The target is a HicB family antitoxin from a type II toxin-antitoxin system of Mycobacteriaceae: MKPEWKASEYSYHIRWSAAERGYVASVAEFPALKSPPKPTPHAAFDALTASVVARLRQLDEDGQPRPEALAQAG

The starting binder is an antibody Fv: VH: QITLKESGPTLVKPTQTLTLTCTFSGFSDIYAIYFVSWIRQPPGKALEWLALIISSDIKFNNPSLKSRLTVTKDTSKNQVVLTMTNMDPVDTATYYCARGVGRPYFQYWGQGTLVTVSS VL: DIQMTQSPSSLSTSVGDRVTITCRASQGIDDELAWYQQKPGKAPKLLIYEASSLQSGVASRFSGSGSGTDFTFTISSLQPEDVATYFCQQIFDYPLTFGQGTKLEIK

The site spans a loop (M1, K2), a helical stretch (E4, W5, A7, S8), a strand (Y12 to I14) and a helical face running from P41 to R57. Antibody residues always carry VH or VL, and unlabelled residues belong to the target. Numbering is sequential along each chain. All the structures and binding effects here come from a predictive model, not from laboratory measurement.

At the start, VH I33 lies against A7, S8, Y12, F45 and T49, all three VH CDRs meet at W5, and CDR-L3 reaches K2 and E4. Each round mutates the parent, the best design so far.

Q: What does VH V36T/F60Y, in CDR-H1 and CDR-H2, do to the starting design?

A: Computed binding goes up, and this becomes the parent. VH F60 only rested against E4. Tyrosine keeps that contact and hydrogen-bonds to E4 and R57, while VH position 36 has no steady contact before or after. VH I30 and VH Y31 also settle onto the strand, though some packing on W5 and D46 goes. The new hydroxyl plausibly suits its charged neighbours, but neither mutation is tested alone.

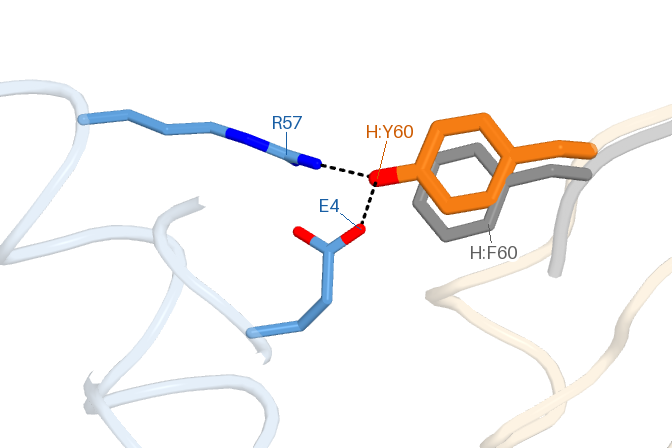
VH F60Y beside E4 and R57, with the old side chain gray, the new one orange and target residues blue. Dashes in these pictures mark polar contacts in a single prediction; the text goes by what most predictions agree on, which may be fewer bonds.

Q: How does VH I54L/D57N in CDR-H2 fare alongside VL E32D in CDR-L1?

A: It is predicted to bind more weakly, so the parent stays. Leucine keeps the contact of VH I54 with E4, but VH N57 loses a faint touch on A50, and the shorter VL D32 no longer reaches W5. The salt bridge from framework residue VH K73 to D46 also disappears. Even conservative mutations can change reach.

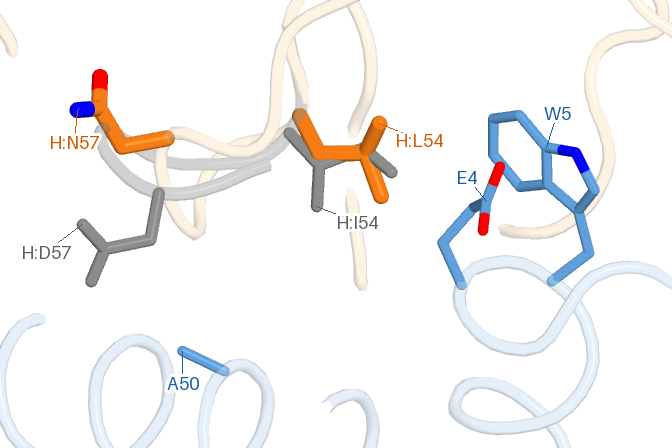
VH I54L/D57N with E4, W5 and A50.

Q: What about VH I58V in CDR-H2 with VL F92K in CDR-L3?

A: The predicted effect is positive, and both mutations carry forward. VH I58 touched V53, whereas valine fits against A50 as well. VL F92 only grazed K2 and W5, and the lysine makes a backbone hydrogen bond with K2. VH S55 and VH S56 now engage D46, so the smaller valine may let its loop sit closer to the helix.

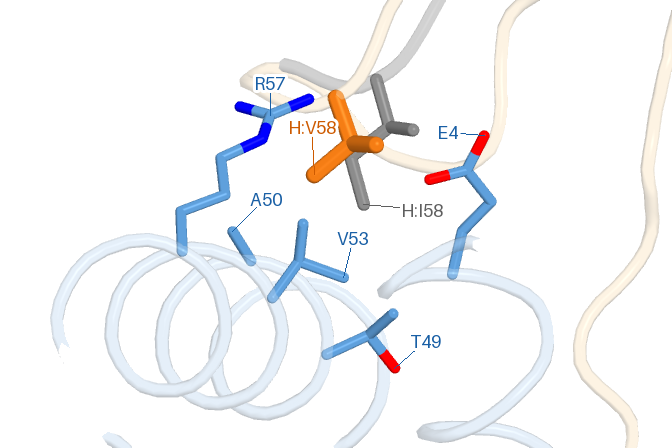
VH I58V near T49, A50 and V53.

Q: Suppose CDR-H1 takes VH Y31P/I33P and CDR-L3 takes VL Y94S?

A: Computed binding falls sharply. In the parent, VH Y31 covers the strand, VH I33 sits between the helices, and VL Y94 touches K2 and hydrogen-bonds to E4. The model cannot place this variant reliably, so its contacts are unknown. Lost aromatic surface and a backbone constrained by prolines are both reasonable suspects.

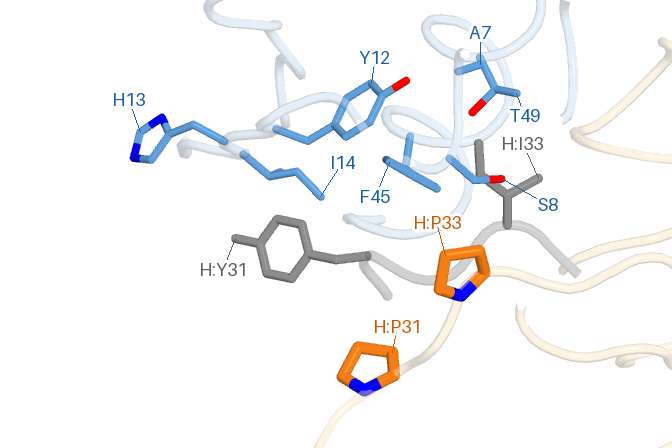
VH Y31P/I33P laid onto the parent's pose, near Y12, H13, I14 and F45.

Q: What follows from VH P104F in CDR-H3 together with VL Y94K?

A: The variant is far less likely to bind, by the model. It replaces the proline lying against W5 and the tyrosine bonded to E4. No dependable arrangement of the complex emerges, so contacts cannot tell us which mutation matters more.

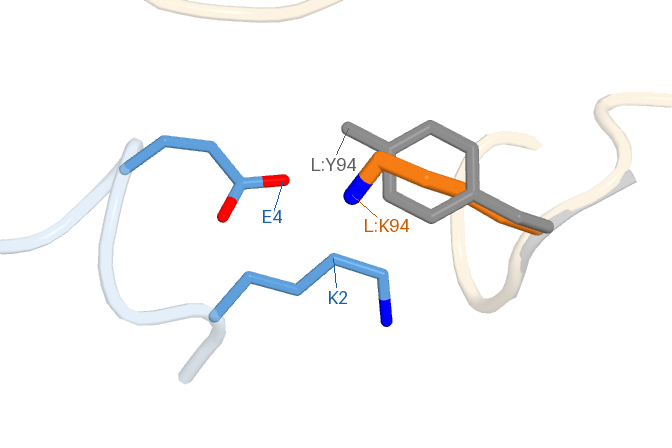
VL Y94K overlaid on the parent's pose, with K2 and E4.

Q: And if VH I54L is paired with VL D93S in CDR-L3?

A: The predicted effect is strongly negative. Local contacts do not explain it: leucine still meets E4, and serine brushes K2 as aspartate did. Farther away, VH Y31 leaves Y12 and H13 for P41, H42 and F45, and VH I30 loses I14. A poorer hold on the strand may be the cost.

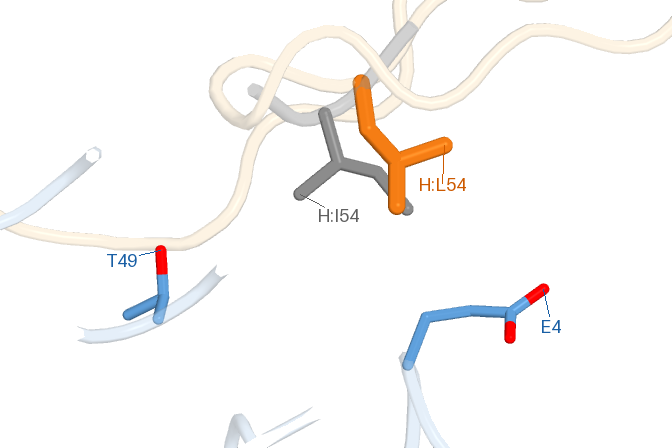
VH I54L with E4 and T49.

Q: How does the model respond to VH Y31I with VL E32S?

A: Computed binding goes down. The tyrosine spanned Y12, H13 and I14, while isoleucine touches I14 and F45. Serine gives up the contact VL E32 had with W5, and CDR-H2 loses contacts with D46. A broad ring seems to cover the strand better than a branched side chain, although the serine could share the blame.

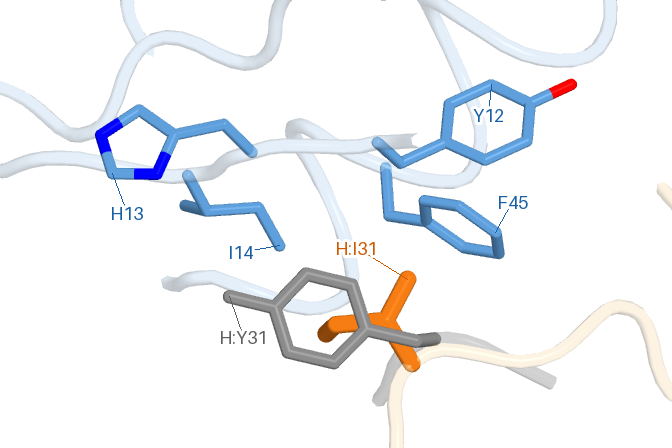
VH Y31I with Y12, H13, I14 and F45.

Q: What happens with VH I54L/R103K, in CDR-H2 and CDR-H3?

A: It is predicted to bind much more weakly. VH R103 lay against W5, hydrogen-bonded to its backbone and formed a salt bridge with E9. Lysine keeps the bridge but trades W5 for M1, while VH L54 shifts from E4 to W5. Preserving charge does not preserve the geometry of this interface.

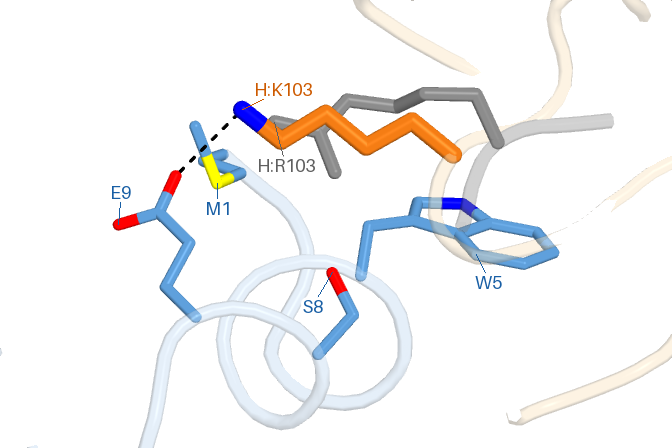
VH R103K among M1, W5, S8 and E9.

Q: Where does VH F35Y/R103S/P104D, in CDR-H1 and CDR-H3, lead?

A: Computed binding drops a long way. VH Y35 rests on E4 and W5 as phenylalanine did, and VH S103 loses the arginine's bonds to W5 and E9. VH D104 keeps the proline's contact with W5, hydrogen-bonds to it and forms a salt bridge with K2. These gains may not repay the lost arginine contacts, a looser loop or the cost of stripping water from a carboxylate.

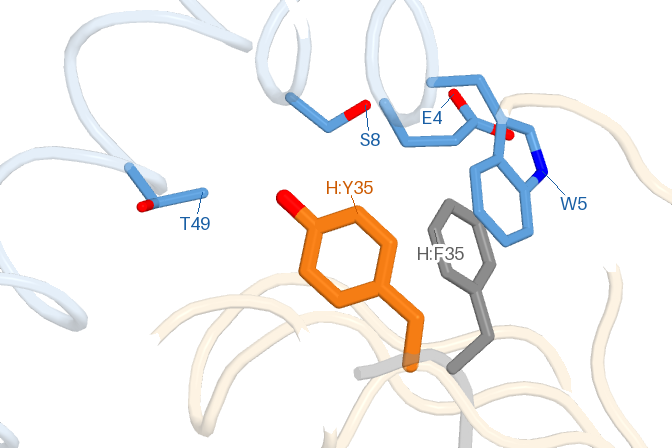
VH F35Y with E4, W5, S8 and T49.

Q: What would you expect from VH F35R with VL K92Y?

A: The model makes binding much less likely. Arginine reaches W5, S8 and the E4 backbone, but puts a charge where a ring lay against E4 and W5. VL Y92 loses the backbone bond with K2, and VH R103 loses its bonds to W5 and E9. Bringing another arginine to W5 may unsettle the one already there.

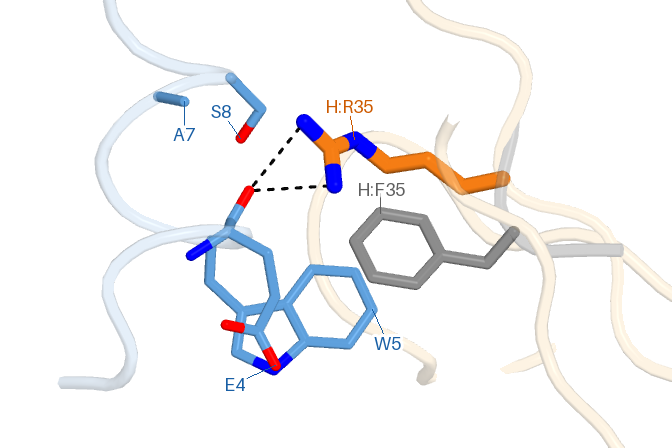
VH F35R with E4, W5, A7 and S8.

Q: How about VH S56Q in CDR-H2 with VL Y94K?

A: The predicted effect is negative. Glutamine drops the backbone hydrogen bond that VH S56 made with D46. VL K94 replaces the tyrosine's hydrogen bond to E4 with a salt bridge, but also sits near the positive K2. With opposite target charges this close together, a neutral polar ring probably suits the spot better.

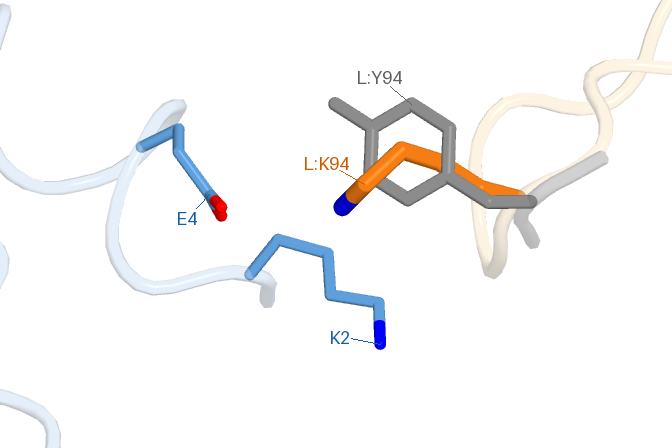
VL Y94K beside K2 and E4.

Q: What does VH I54L do in the company of VL K92L?

A: Much weaker binding is predicted. VH L54 still touches E4, but VL L92 only skims K2 and W5, without the lysine's backbone bond. VH S55 and VH S56 let go of D46, and VH V58 leaves A50. Every round containing VH I54L has lost ground, which suggests that isoleucine's branching helps shape CDR-H2, though the mutation never appears alone.

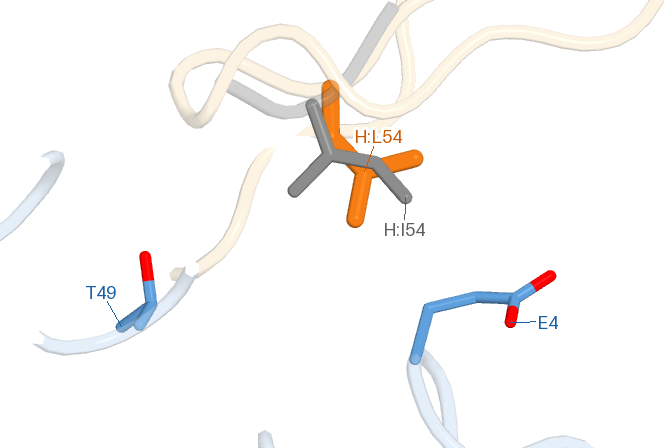
VH I54L near E4 and T49.

Q: Which way does VH Y31R/S55Y, in CDR-H1 and CDR-H2, move things?

A: Computed binding goes down steeply. VH S55 sat against D46, and the tyrosine instead spreads over T49, A50 and V53, hydrogen-bonding to T49. Meanwhile VH R31 keeps little of the old grip on the strand, and VH F35 comes off E4 and W5. New contacts in one patch appear to come at the expense of others.

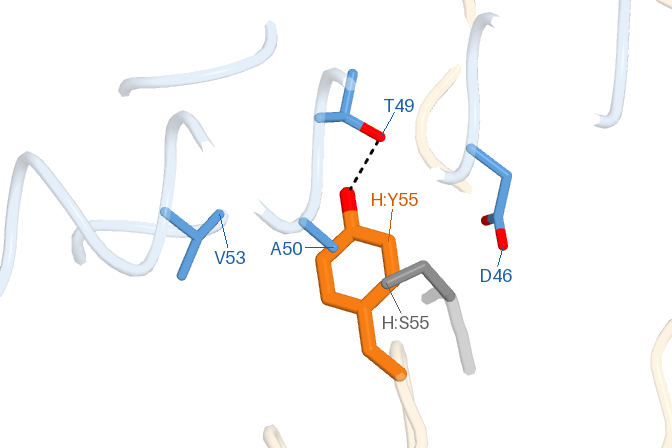
VH S55Y with D46, T49, A50 and V53.

Q: What is the effect of VH A32I/P104F, in CDR-H1 and CDR-H3?

A: The variant is predicted to bind more weakly. VH I32 merely brushes F45, as alanine did. VH F104 has no steady contact where proline lay against W5, and VH R103 loses its bond to the W5 backbone. The compact proline may supply a loop shape that the larger ring cannot.

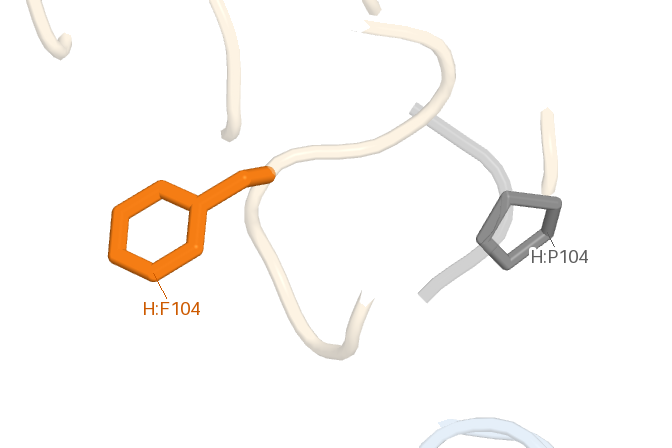
VH P104F, with the parent laid onto the new pose and no target residue close enough to draw.

Q: What if VH V58I/R103N joins VL I91F in CDR-L3?

A: The predicted effect is large and negative. The restored VH I58 touches T49 and V53 rather than A50 and V53, and its loop loses contacts with D46. VH N103 lacks the arginine's bonds, and both it and VL F91 only graze W5, where their predecessors made firm contact. Loosening at both helices is a plausible cause.

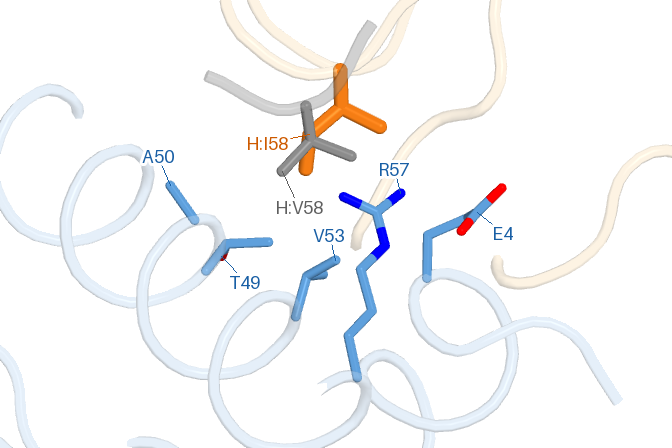
VH V58I near T49, A50 and V53.

Q: How does VH S55K/S56N fare with VL I91R?

A: It is far less likely to bind, by the model, which finds no trustworthy placement for it. In the parent, the serines sit at D46 and VL I91 lies against W5. Lysine might seem a natural partner for D46, but long charged side chains may not fit these positions. That remains a guess.

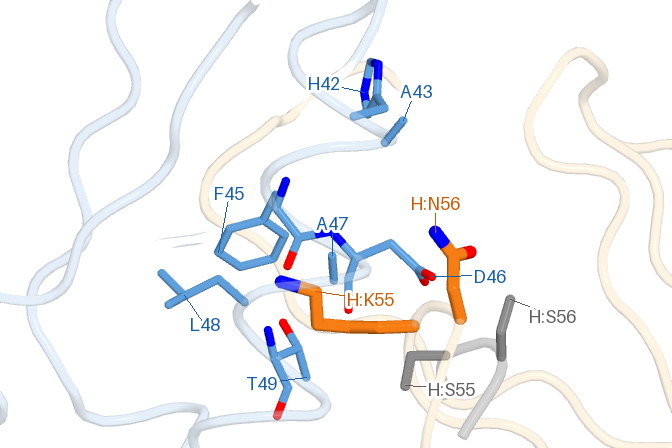
VH S55K/S56N laid onto the parent's pose, near H42, F45, D46 and T49.

Q: What comes of VH I33S/Y60E?

A: Computed binding declines greatly. Serine keeps the contacts of VH I33 with S8 and F45 but loses A7 and T49. Glutamate gives up the hydrogen bonds of VH Y60 to E4 and R57 and puts a negative charge near E4. Reduced hydrophobic packing and charge repulsion could both contribute.

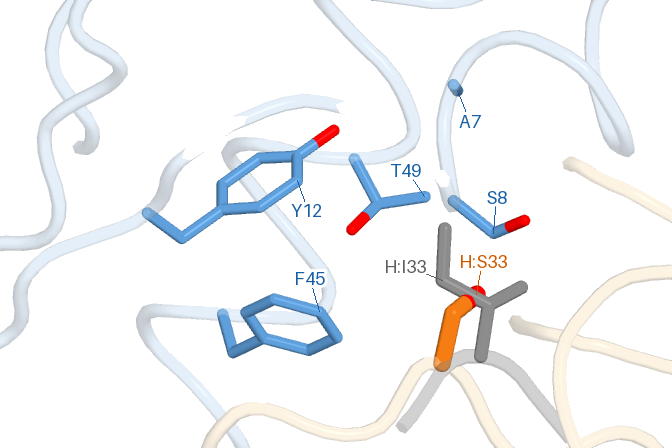
VH I33S among A7, S8, Y12, F45 and T49.

Q: And VH F35Y/G102R/R103S, in CDR-H1 and CDR-H3?

A: It is predicted to bind more tightly and becomes the parent. VH Y35 keeps the ring contacts with E4 and W5 and adds hydrogen bonds to S8 and the E4 backbone. VH R102 is peripheral, as the glycine was, and VH S103 gives up the old bonds to W5 and E9. VH L52, VL I91 and VL Y94 gain interactions with W5, while VL E32 leaves it and VL K92 loses its bond with K2.

VH F35Y/R103S fared much worse with VH P104D, where the tyrosine made no such hydrogen bonds. The difference lies in keeping the proline, adding VH R102, or both.

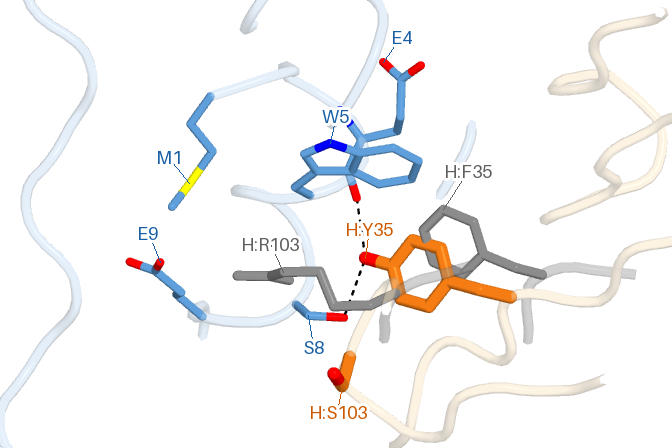
VH F35Y/R103S with E4, W5, S8 and E9.

This design is the best overall and is predicted to bind much more tightly than the start, with a confidently modelled interface. It carries VH F35Y/V36T/I58V/F60Y/G102R/R103S and VL F92K: VH: QITLKESGPTLVKPTQTLTLTCTFSGFSDIYAIYYTSWIRQPPGKALEWLALIISSDVKYNNPSLKSRLTVTKDTSKNQVVLTMTNMDPVDTATYYCARGVRSPYFQYWGQGTLVTVSS VL: DIQMTQSPSSLSTSVGDRVTITCRASQGIDDELAWYQQKPGKAPKLLIYEASSLQSGVASRFSGSGSGTDFTFTISSLQPEDVATYFCQQIKDYPLTFGQGTKLEIK

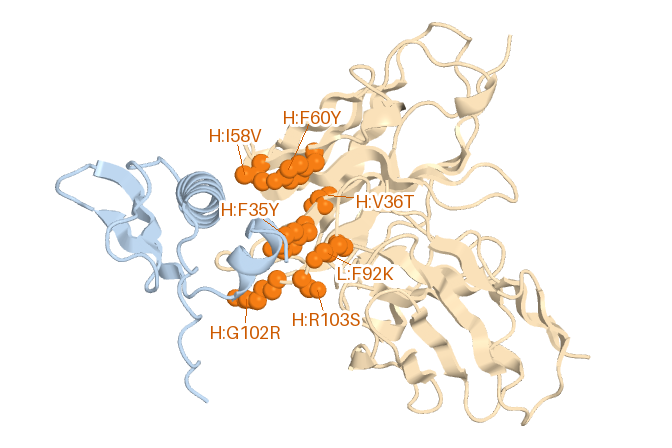
The whole final complex, with the target pale blue, the binder pale orange and side chains that differ from the start as orange spheres.

What, then, does this target want? The predictions favor surrounding W5 with uncharged rings and aliphatic side chains: VH Y35, VH L52, VH P104, VL I91 and VL Y94. Around E4 they favor tyrosines that both pack and hydrogen-bond, at VH 35, VH 60 and VL 94, with isoleucine at VH 54. They also favor aromatic VH Y31 across the strand, hydrophobic VH I33 between the helices, and small side chains at VH 55, VH 56 and VH 58 along the face from D46 to V53. Salt bridges from VH K73 to D46 and from VL D93 to K2 complete the interface.

The predictions disfavor variants that put prolines in CDR-H1, leucine at VH 54, bulk at VH 55, VH 56 or VH 104, or charges in place of the rings around E4 and W5. Because the mutations always come in groups, each preference is an inference that may depend on neighbouring residues.